Q: The target is a DUF86 domain-containing protein from Nocardia salmonicida: MSRREELYLADIVTAHYRIASYLENLTFADFQKDELRQDGVIRQLSIIGEAASSLTPATRDAQPEVPRKLVRGMRNMLVHQYFDADLIIVFNAATKSVPGLADRILAILAERDRTRPSAYSLRSPHR

The starting antibody Fv is: VH: EVQLVESGGGLVQPGRSLRLSCAASGFNFKFYPMHWVRQAPGKGLEWVSGIFSSGFFKDYADSVKGRFTISRDNAKNSLYLQMNSLRAEDTALYYCAKDNFSLNLPIFVIDYWGQGTLVTVSS VL: DIQMTQSPSSLSASVGDRVTITCRASQSIGRNLNWFQHKPGKAPKLLIYGASNLESGVPSRFSGSGSGTDFTLTISSLQPEDFATYYCQQVRLLYRTTFGQGTKLEIK

Predicted structure:
């Protein structure tokens, strides 16, 4: 896995926490009334979709837990600026789907840290 | 206001089990990693286990791996620690801790702690 | 795992003193280090995050510095309420975070 792919994975994790910040203490009813938060969340979902689409087939195939349908849906939100009817889909993706995706991405990053030959992967004895 | 309330501690004999709970409120629980951190009498803080947003990714300190299981129920805003095969060295005050992610750095940060629940393992 | 070693293990100082506590990581962690204050009977409290960023509500007499493997927490003018044990925490590896062994600060 290349350094560029690591940056794409890190972008997904960052986007998850930006969404968490944008939706802090918001109900769906609150979200429907807040166009700034709507635009922010849609932007982050688009970043997630773009970053995931930029991964090599080898990386995607090694991590089948990253669902391709979800990634394509998030990428397609790049053109979703005008459809208020889709806000429940946006809100559900952000609150129900992204946390699971972010967990799986963190697992990829953590496994790479464990298998690196560098000092950053060394385990410390403690008995 | 962020609140973390631990429960389920008590006095148990070695080899027995306990289940700790942590009730979370004041934040959108399902977005944030959570941790258990313990402090044995007269000792420092020791990270026990962590679990990420959906519960898919979790890990444990070597001293408890295979005996303890962390889990979460995002519908109930609750974090759990199942502690099996308890040993005297597991005696500690167990804290529930909320993680956060500082967007500008980026870095993970434990920003809120509960008051802890005491587990005593003795004959 | 990354080991965190604090120095000194304990320290006595007078009100008004400048106090310095150090933390060393067994390998480079960039600026992925947080500092906590822990008083008996209380929950731990975040003081400094990302090596040098002061948490909201923490007095400005607290400051942090360092990167890589060597980090410092400084209290510029010690107050009676600063009696506590101080911990550094590394967070470079996302999970499997580790704490230093603590520095107990006693006020004479």
């Amino acid at each position: 896995m290349s350094r560029r792919e690591e940056l794409y994975l890190a972008d997904i994790v960052t986007a998850h926490y930006r969404i968490a910040s944008y939706l802090e203490n918001l109900t769906f009813a609150d979200f429907q009334k807040d166009e700034l938060r709507q635009d922010g969340v849609i932007r982050q979902l688009s970043i997630i979709g773009e970053a995931a689409s930029s991964l090599t087939p080898a990386t995607r195939d090694a991590q089948p837990e990253v669902p391709r349908k979800l990634v394509r849906g998030m990428r397609n939100m790049l053109v979703h600026q005008y459809f208020d009817a889709d806000l429940i889909i946006v809100f559900n993706a952000a609150t129900k789907s992204v946390p699971g995706l972010a967990d799986r991405i963190l697992a990829i990053l953590a496994e790479r840290d464990r298998t690196r030959p560098s000092a950053y992967s060394l385990r410390s004895p403690h008995r | 206001e962020v609140q973390l309330v631990e429960s389920g501690g008590g006095l148990v004999q070695p080899g027995r089990s306990l289940r700790l709970s942590c009730a979370a409120s004041g934040f959108n629980f399902k977005f944030y990693p959570m941790h258990w951190v313990r402090q044995a009498p007269g000792k420092g803080l020791e990270w026990v286990s962590g679990i990420f947003s959906s519960g898919f990714f979790k890990d444990y300190a070597d001293s408890v791996k295979g005996r303890f299981t962390i889990s979460r129920d995002n519908a109930k805003n609750s974090l759990y620690l199942q502690m099996n095969s308890l040993r005297a060295e597991d005696t500690a005050l167990y804290y529930c801790a909320k993680d956060n992610f500082s967007l500008n750095l980026p870095i993970f940060v434990i920003d809120y702690w509960g008051q802890g629940t005491l587990v005593t393992v003795s004959s | 795992d990354i080991q965190m070693t604090q120095s000194p293990s304990s320290l006595s100082a007078s009100v008004g003193d400048r106090v310095t506590i150090t933390c060393r990581a067994s390998q480079s962690i960039g600026r992925n280090l947080n500092w906590f204050q822990h008083k008996p009977g209380k929950a731990p409290k975040l003081l400094i995050y990302g090596a040098s960023n002061l948490e909201s509500g923490v007095p400005s007499r607290f400051s942090g510095s360092g990167s890589g493997t060597d980090f410092t927490l400084t209290i510029s003018s010690l107050q009676p309420e600063d009696f506590a044990t101080y911990y550094c925490q590394q967070v470079r590896l996302l999970y499997r975070t580790t704490f230093g062994q603590g520095t107990k600060l006693e006020i004479k």

How does it sit?

A: It lies across target helices. Numbering is sequential along each chain; H: and L: mark the heavy and light chains, and unprefixed residues are the target's. H:Phe31 rests against His16, Ala20 and Thr95, CDR-H2 hydrogen-bonds to Asp103, CDR-H3 gathers around Tyr17, and CDR-L3 reaches Asp113 and Arg114. All structures and outcomes here are computed, not measured.

Q: What comes of H:Tyr32 to Ser with H:Phe101 to Tyr?

A: Predicted binding is stronger, and this becomes the parent for the next round. H:Tyr101 keeps the ring against Thr14 and Tyr17 and adds a hydrogen bond to Thr14. That may outweigh losing the bonds from H:Tyr32 to Glu24 and H:Phe31 to His16, though neither replacement is tested alone.

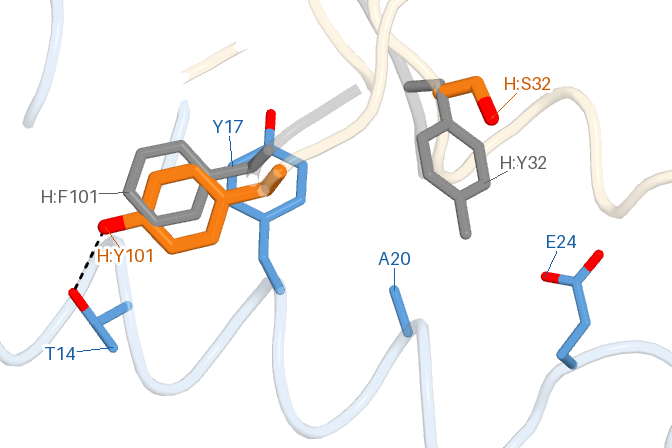
H:Phe101 to Tyr and H:Tyr32 to Ser, old side chains gray and new orange, with target Thr14, Tyr17 and Glu24 in blue. Here and below, any dashes link polar atoms that lie close in one sampled model; the text follows the consensus of the predictions, so the two can differ.

Q: And H:Pro33 to Glu with H:Phe56 to Gly?

A: The pair is computed to be strongly unfavorable. Proline's contact with Tyr17 and the ring's with Asp103 and Arg104 give way to a different pose, where H:Glu33 pairs with Arg18 and Arg43 and the glycine backbone bonds to Asp11. New salt bridges need not mean a better interface.

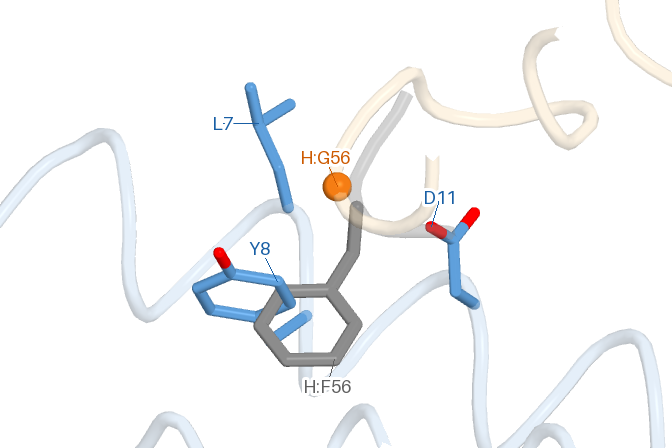
H:Phe56 to Gly near Leu7, Tyr8 and Asp11, with the parent overlaid on the new pose.

Q: What about H:Phe52 to Asn, H:Leu103 to Trp and L:Leu94 to Trp?

A: Predicted binding is far weaker. In the parent, H:Phe52 touches Leu106 and H:Leu103 meets Tyr17 and Arg18. Here the antibody relocates, with H:Asn52 and L:Trp94 bonding to Thr95 and H:Trp103 against Leu70, perhaps because the original fit tolerates the lost ring or added bulk poorly.

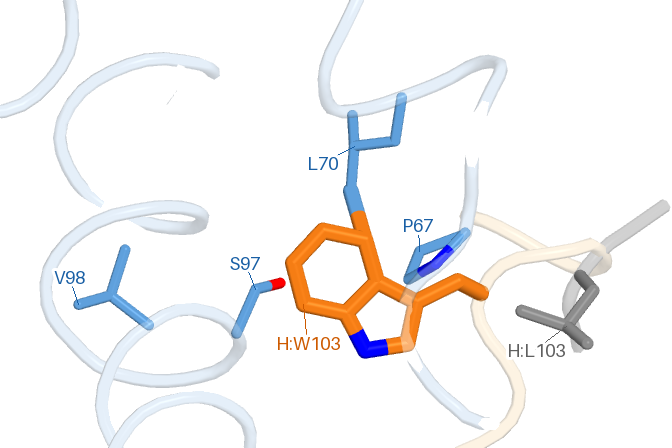
H:Leu103 to Trp near Leu70 and Ser97, with the parent overlaid on the new pose.

Q: How do H:Asn28 to Tyr, H:Pro106 to Arg and L:Leu94 to Tyr fare?

A: They are computed to be favorable and join the parent. H:Tyr28 trades a backbone bond to Glu24 for packing against Ala20, Leu23 and Glu24. The other positions previously lack steady contacts: now H:Arg106 forms a salt bridge with Asp11 and bonds to Thr14, while L:Tyr94 lies against Leu106 and bonds to its backbone. Any of these could contribute.

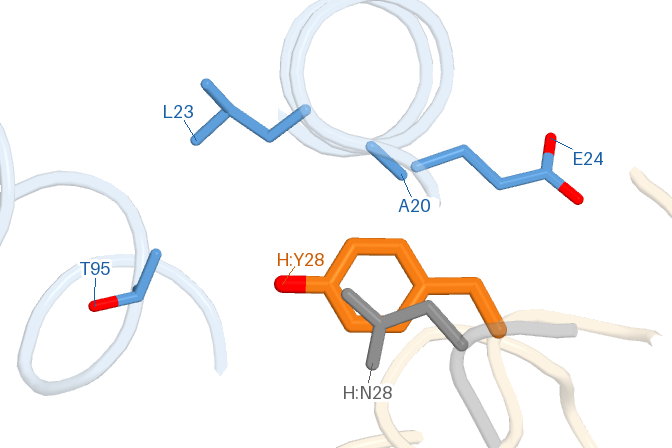
H:Asn28 to Tyr beside Ala20, Leu23 and Glu24.

Q: What of H:Phe31 to Tyr, H:Ser54 to Arg, H:Tyr101 to Glu and L:Tyr95 to Pro?

A: Predicted binding is much weaker, with no reliable placement. The original residues touch Ala20, Asp103, Tyr17 and Arg114 respectively, so several patches are disturbed at once and blame cannot be assigned.

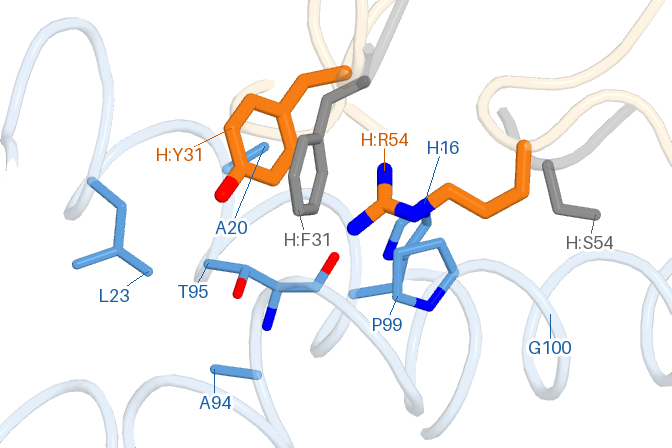
H:Phe31 to Tyr and H:Ser54 to Arg, overlaid on the parent's pose near His16, Thr95 and Pro99.

Q: And H:Tyr101 to Asn with L:Leu93 to Arg?

A: This round is computed to be highly unfavorable, and the pose is uncertain. Asparagine probably cannot cover Val13, Thr14 and Tyr17 as tyrosine does, but the replacement of leucine beside Asp113 may matter too.

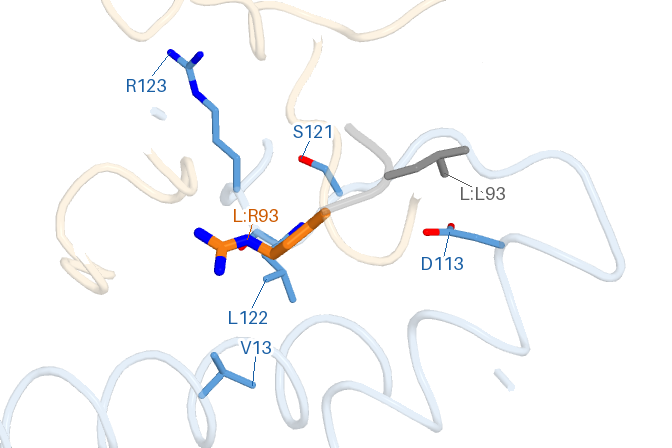
L:Leu93 to Arg, overlaid on the parent's pose near Asp113 and Arg123.

Q: What follows from H:Pro33 to Gly, H:Asn104 to Thr, H:Phe108 to His and L:Tyr95 to Asp?

A: Far weaker predicted binding. Glycine loses proline's contact with Tyr17, and histidine only grazes that ring; H:Thr104, like the asparagine, has no steady partner. L:Asp95 gains a salt bridge to Arg114 in place of tyrosine's packing on Ala110 and Arg114. The charge pair apparently cannot repay the lost nonpolar contact.

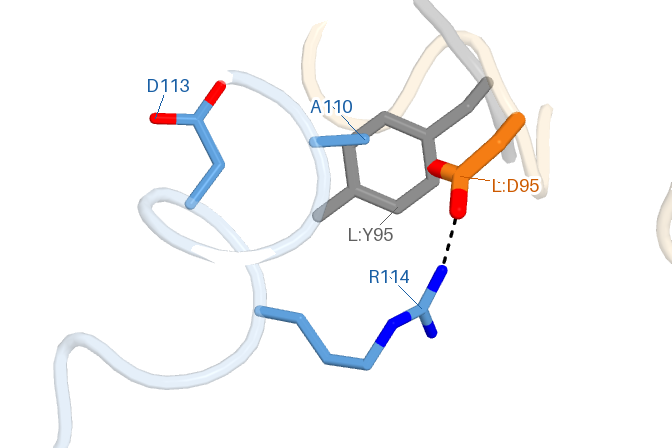
L:Tyr95 to Asp beside Ala110, Asp113 and Arg114.

Q: How about H:Phe56 to Ser, H:Phe57 to Ser, L:Arg92 to Leu and L:Tyr95 to Val?

A: The set is computed to be very unfavorable, leaving no dependable pose. The parent's rings cover the helix from Asp103 to Arg114, and L:Arg92 pairs with Asp113. Smaller, uncharged side chains plausibly surrender both kinds of contact.

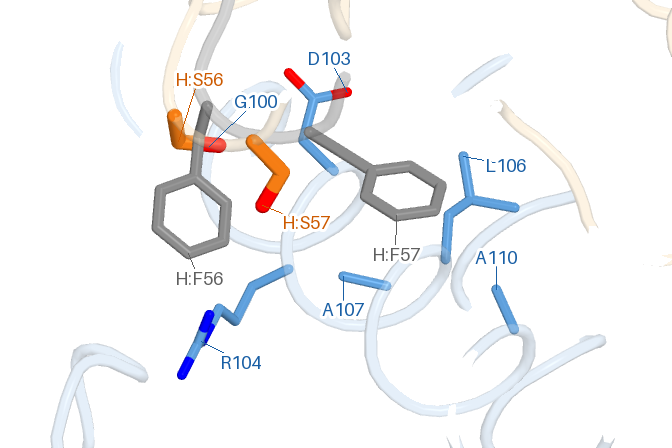
H:Phe56 to Ser and H:Phe57 to Ser near Asp103, Arg104 and Ala107.

Q: And H:Gly55 to Asn, L:Asn32 to Ser, L:Leu93 to Gly and L:Tyr94 to Leu?

A: Predicted binding weakens sharply. The H:Gly55 backbone bond to Asp103 disappears, L:Gly93 hardly reaches Asp113, and L:Ser32 merely brushes the target's tail. L:Leu94 still meets Leu106 but has no hydroxyl to bond with its backbone. The lost hydrogen bonds may be part of the cost.

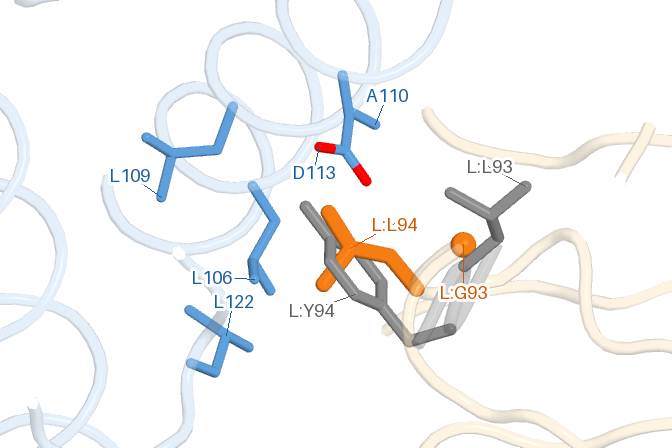
L:Tyr94 to Leu and L:Leu93 to Gly near Leu106, Ala110 and Asp113.

Q: What happens with H:Phe56 to Asp and H:Leu103 to Phe?

A: Together they are computed to be strongly unfavorable. H:Phe103 keeps Tyr17 and Arg18 and adds Ser21. H:Asp56 makes a backbone bond to Asp103 but loses the ring's packing there and on Arg104. Placing acid beside acid is a likely, though unisolated, penalty.

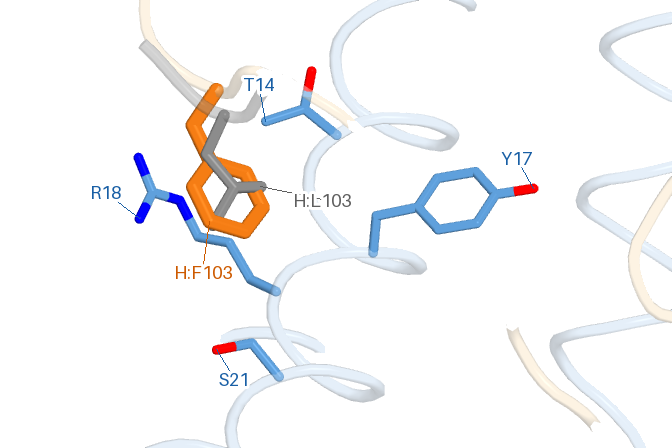
H:Leu103 to Phe beside Tyr17, Arg18 and Ser21.

Q: What about H:Tyr28 to Thr, H:Ser32 to Tyr and H:Leu105 to Thr?

A: Predicted binding is essentially unchanged, so the parent stays. H:Thr28 exchanges packing for hydrogen bonds to Glu24 and Asn25, H:Tyr32 regains Glu24, and H:Thr105 scarcely touches the target. Meanwhile CDR-H2 loses bonds to His16 and Asp103, possibly cancelling the gains.

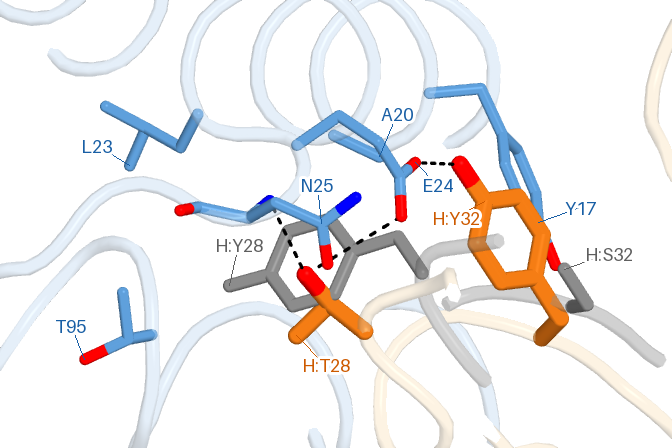
H:Tyr28 to Thr and H:Ser32 to Tyr near Tyr17, Glu24 and Asn25.

Q: And H:Tyr28 to Thr, H:Asp59 to Thr, H:Leu105 to Thr and L:Arg31 to Ser?

A: Predicted binding is stronger, and all four carry forward. H:Thr28 again bonds to Glu24 and Asn25, H:Thr59 gives up a salt bridge to Arg114, and the other two positions have no steady contact before or after. The contacts do not readily explain the gain.

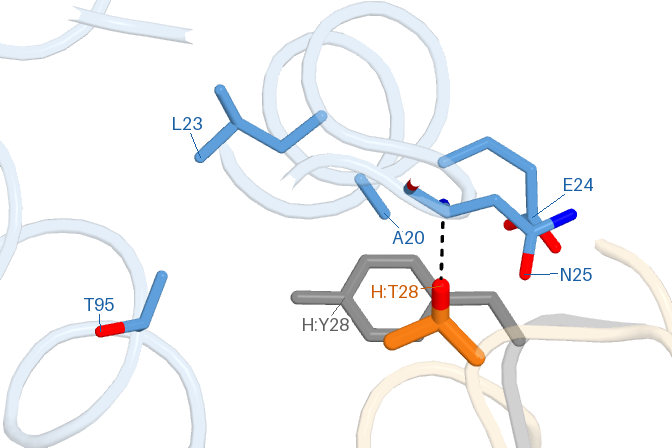
H:Tyr28 to Thr beside Glu24 and Asn25.

Q: How do H:Ser53 to Tyr, H:Tyr101 to Gln and L:Arg92 to Trp fare?

A: They are computed to be unfavorable. H:Tyr53 packs broadly but loses serine's bond to His16, H:Gln101 lets go of Thr14, and L:Trp92 swaps the Asp113 salt bridge for contacts with Ser121 and Arg123. Packing around Tyr17 also thins, so added bulk seems a poor substitute for the parent's fit.

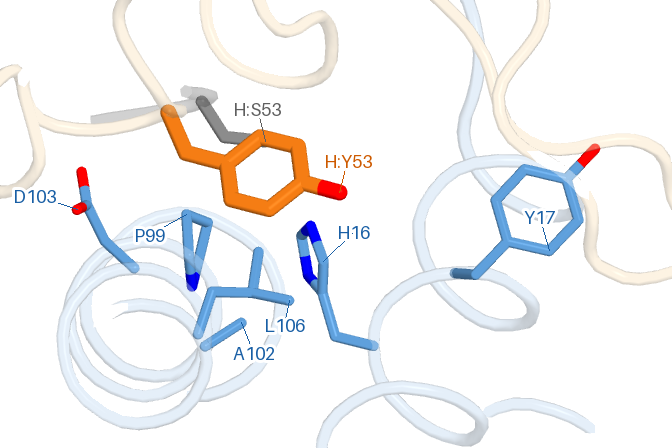
H:Ser53 to Tyr among His16, Pro99 and Asp103.

Q: What of H:Phe27 to Leu with H:Ser53 to Lys?

A: Predicted binding is much weaker, and no trustworthy pose emerges. H:Phe27 only skims Glu24 and Asn25, whereas H:Ser53 bonds to His16 and Asp103. Lysine may be too long there, although the phenylalanine could also support its own loop.

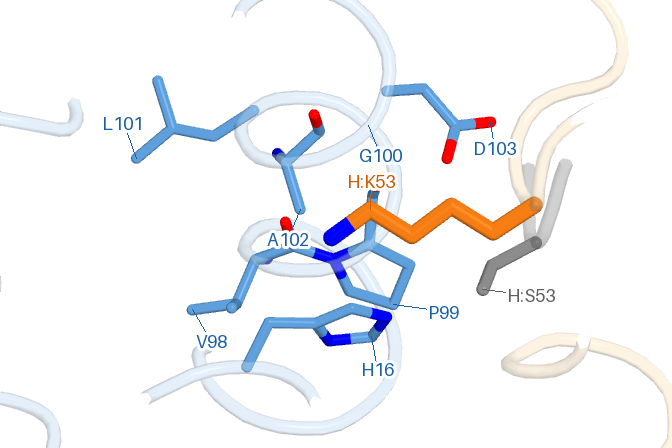
H:Ser53 to Lys, overlaid on the parent's pose near His16 and Asp103.

Q: And H:Phe31 to Gly with L:Asn32 to Arg?

A: This pair is computed to be highly unfavorable. Glycine abandons the ring's packing against Ala20, Leu23 and Thr95, while neither light-chain residue makes steady contact. Uncovering that largely nonpolar patch is the likelier cause.

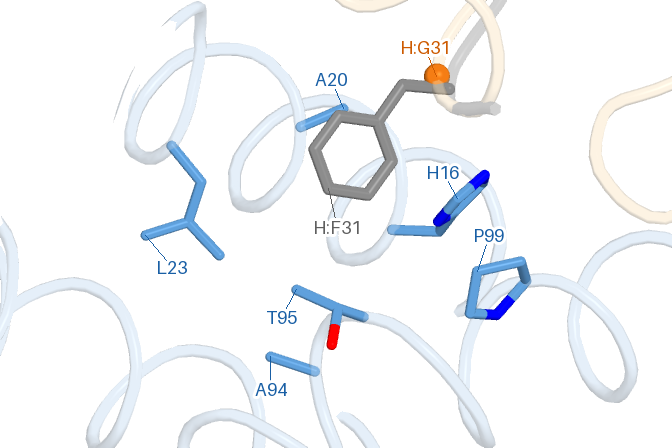
H:Phe31 to Gly near Ala20, Leu23 and Thr95.

Q: Which design comes out best overall?

A: The parent from round twelve, with far stronger predicted binding than the start. It carries H:Thr28, H:Ser32, H:Thr59, H:Tyr101, H:Thr105, H:Arg106, L:Ser31 and L:Tyr94: VH: EVQLVESGGGLVQPGRSLRLSCAASGFTFKFSPMHWVRQAPGKGLEWVSGIFSSGFFKTYADSVKGRFTISRDNAKNSLYLQMNSLRAEDTALYYCAKDNYSLNTRIFVIDYWGQGTLVTVSS VL: DIQMTQSPSSLSASVGDRVTITCRASQSIGSNLNWFQHKPGKAPKLLIYGASNLESGVPSRFSGSGSGTDFTLTISSLQPEDFATYYCQQVRLYYRTTFGQGTKLEIK

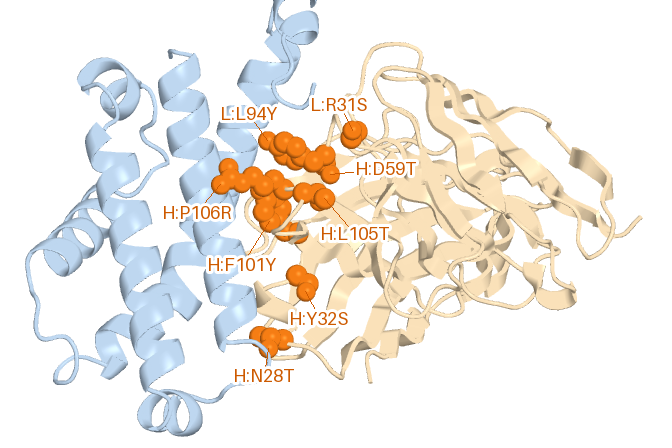
The final complex, target pale blue and binder pale orange, with side chains that differ from the start as orange spheres.

Q: So what does this target want from a binder?

A: The predictions favor rings laid against its helices: H:Phe31 by Ala20, H:Tyr101 and H:Phe108 around Tyr17, and H:Phe52, H:Phe56, H:Phe57, L:Tyr94 and L:Tyr95 from Asp103 to Arg114. Tyrosine appears useful where it can also hydrogen-bond, as at Thr14 and the Leu106 backbone. They also favor small residues at H:Ser53, H:Ser54 and H:Gly55, whose backbones meet Asp103, and positive charges at H:Arg106 and L:Arg92, facing Asp11 and Asp113.

Because the replacements come in groups, each preference is an inference. The patterns to avoid are stripping those rings, enlarging the small CDR-H2 residues, putting an acid beside Asp103, and giving up packing to gain a salt bridge.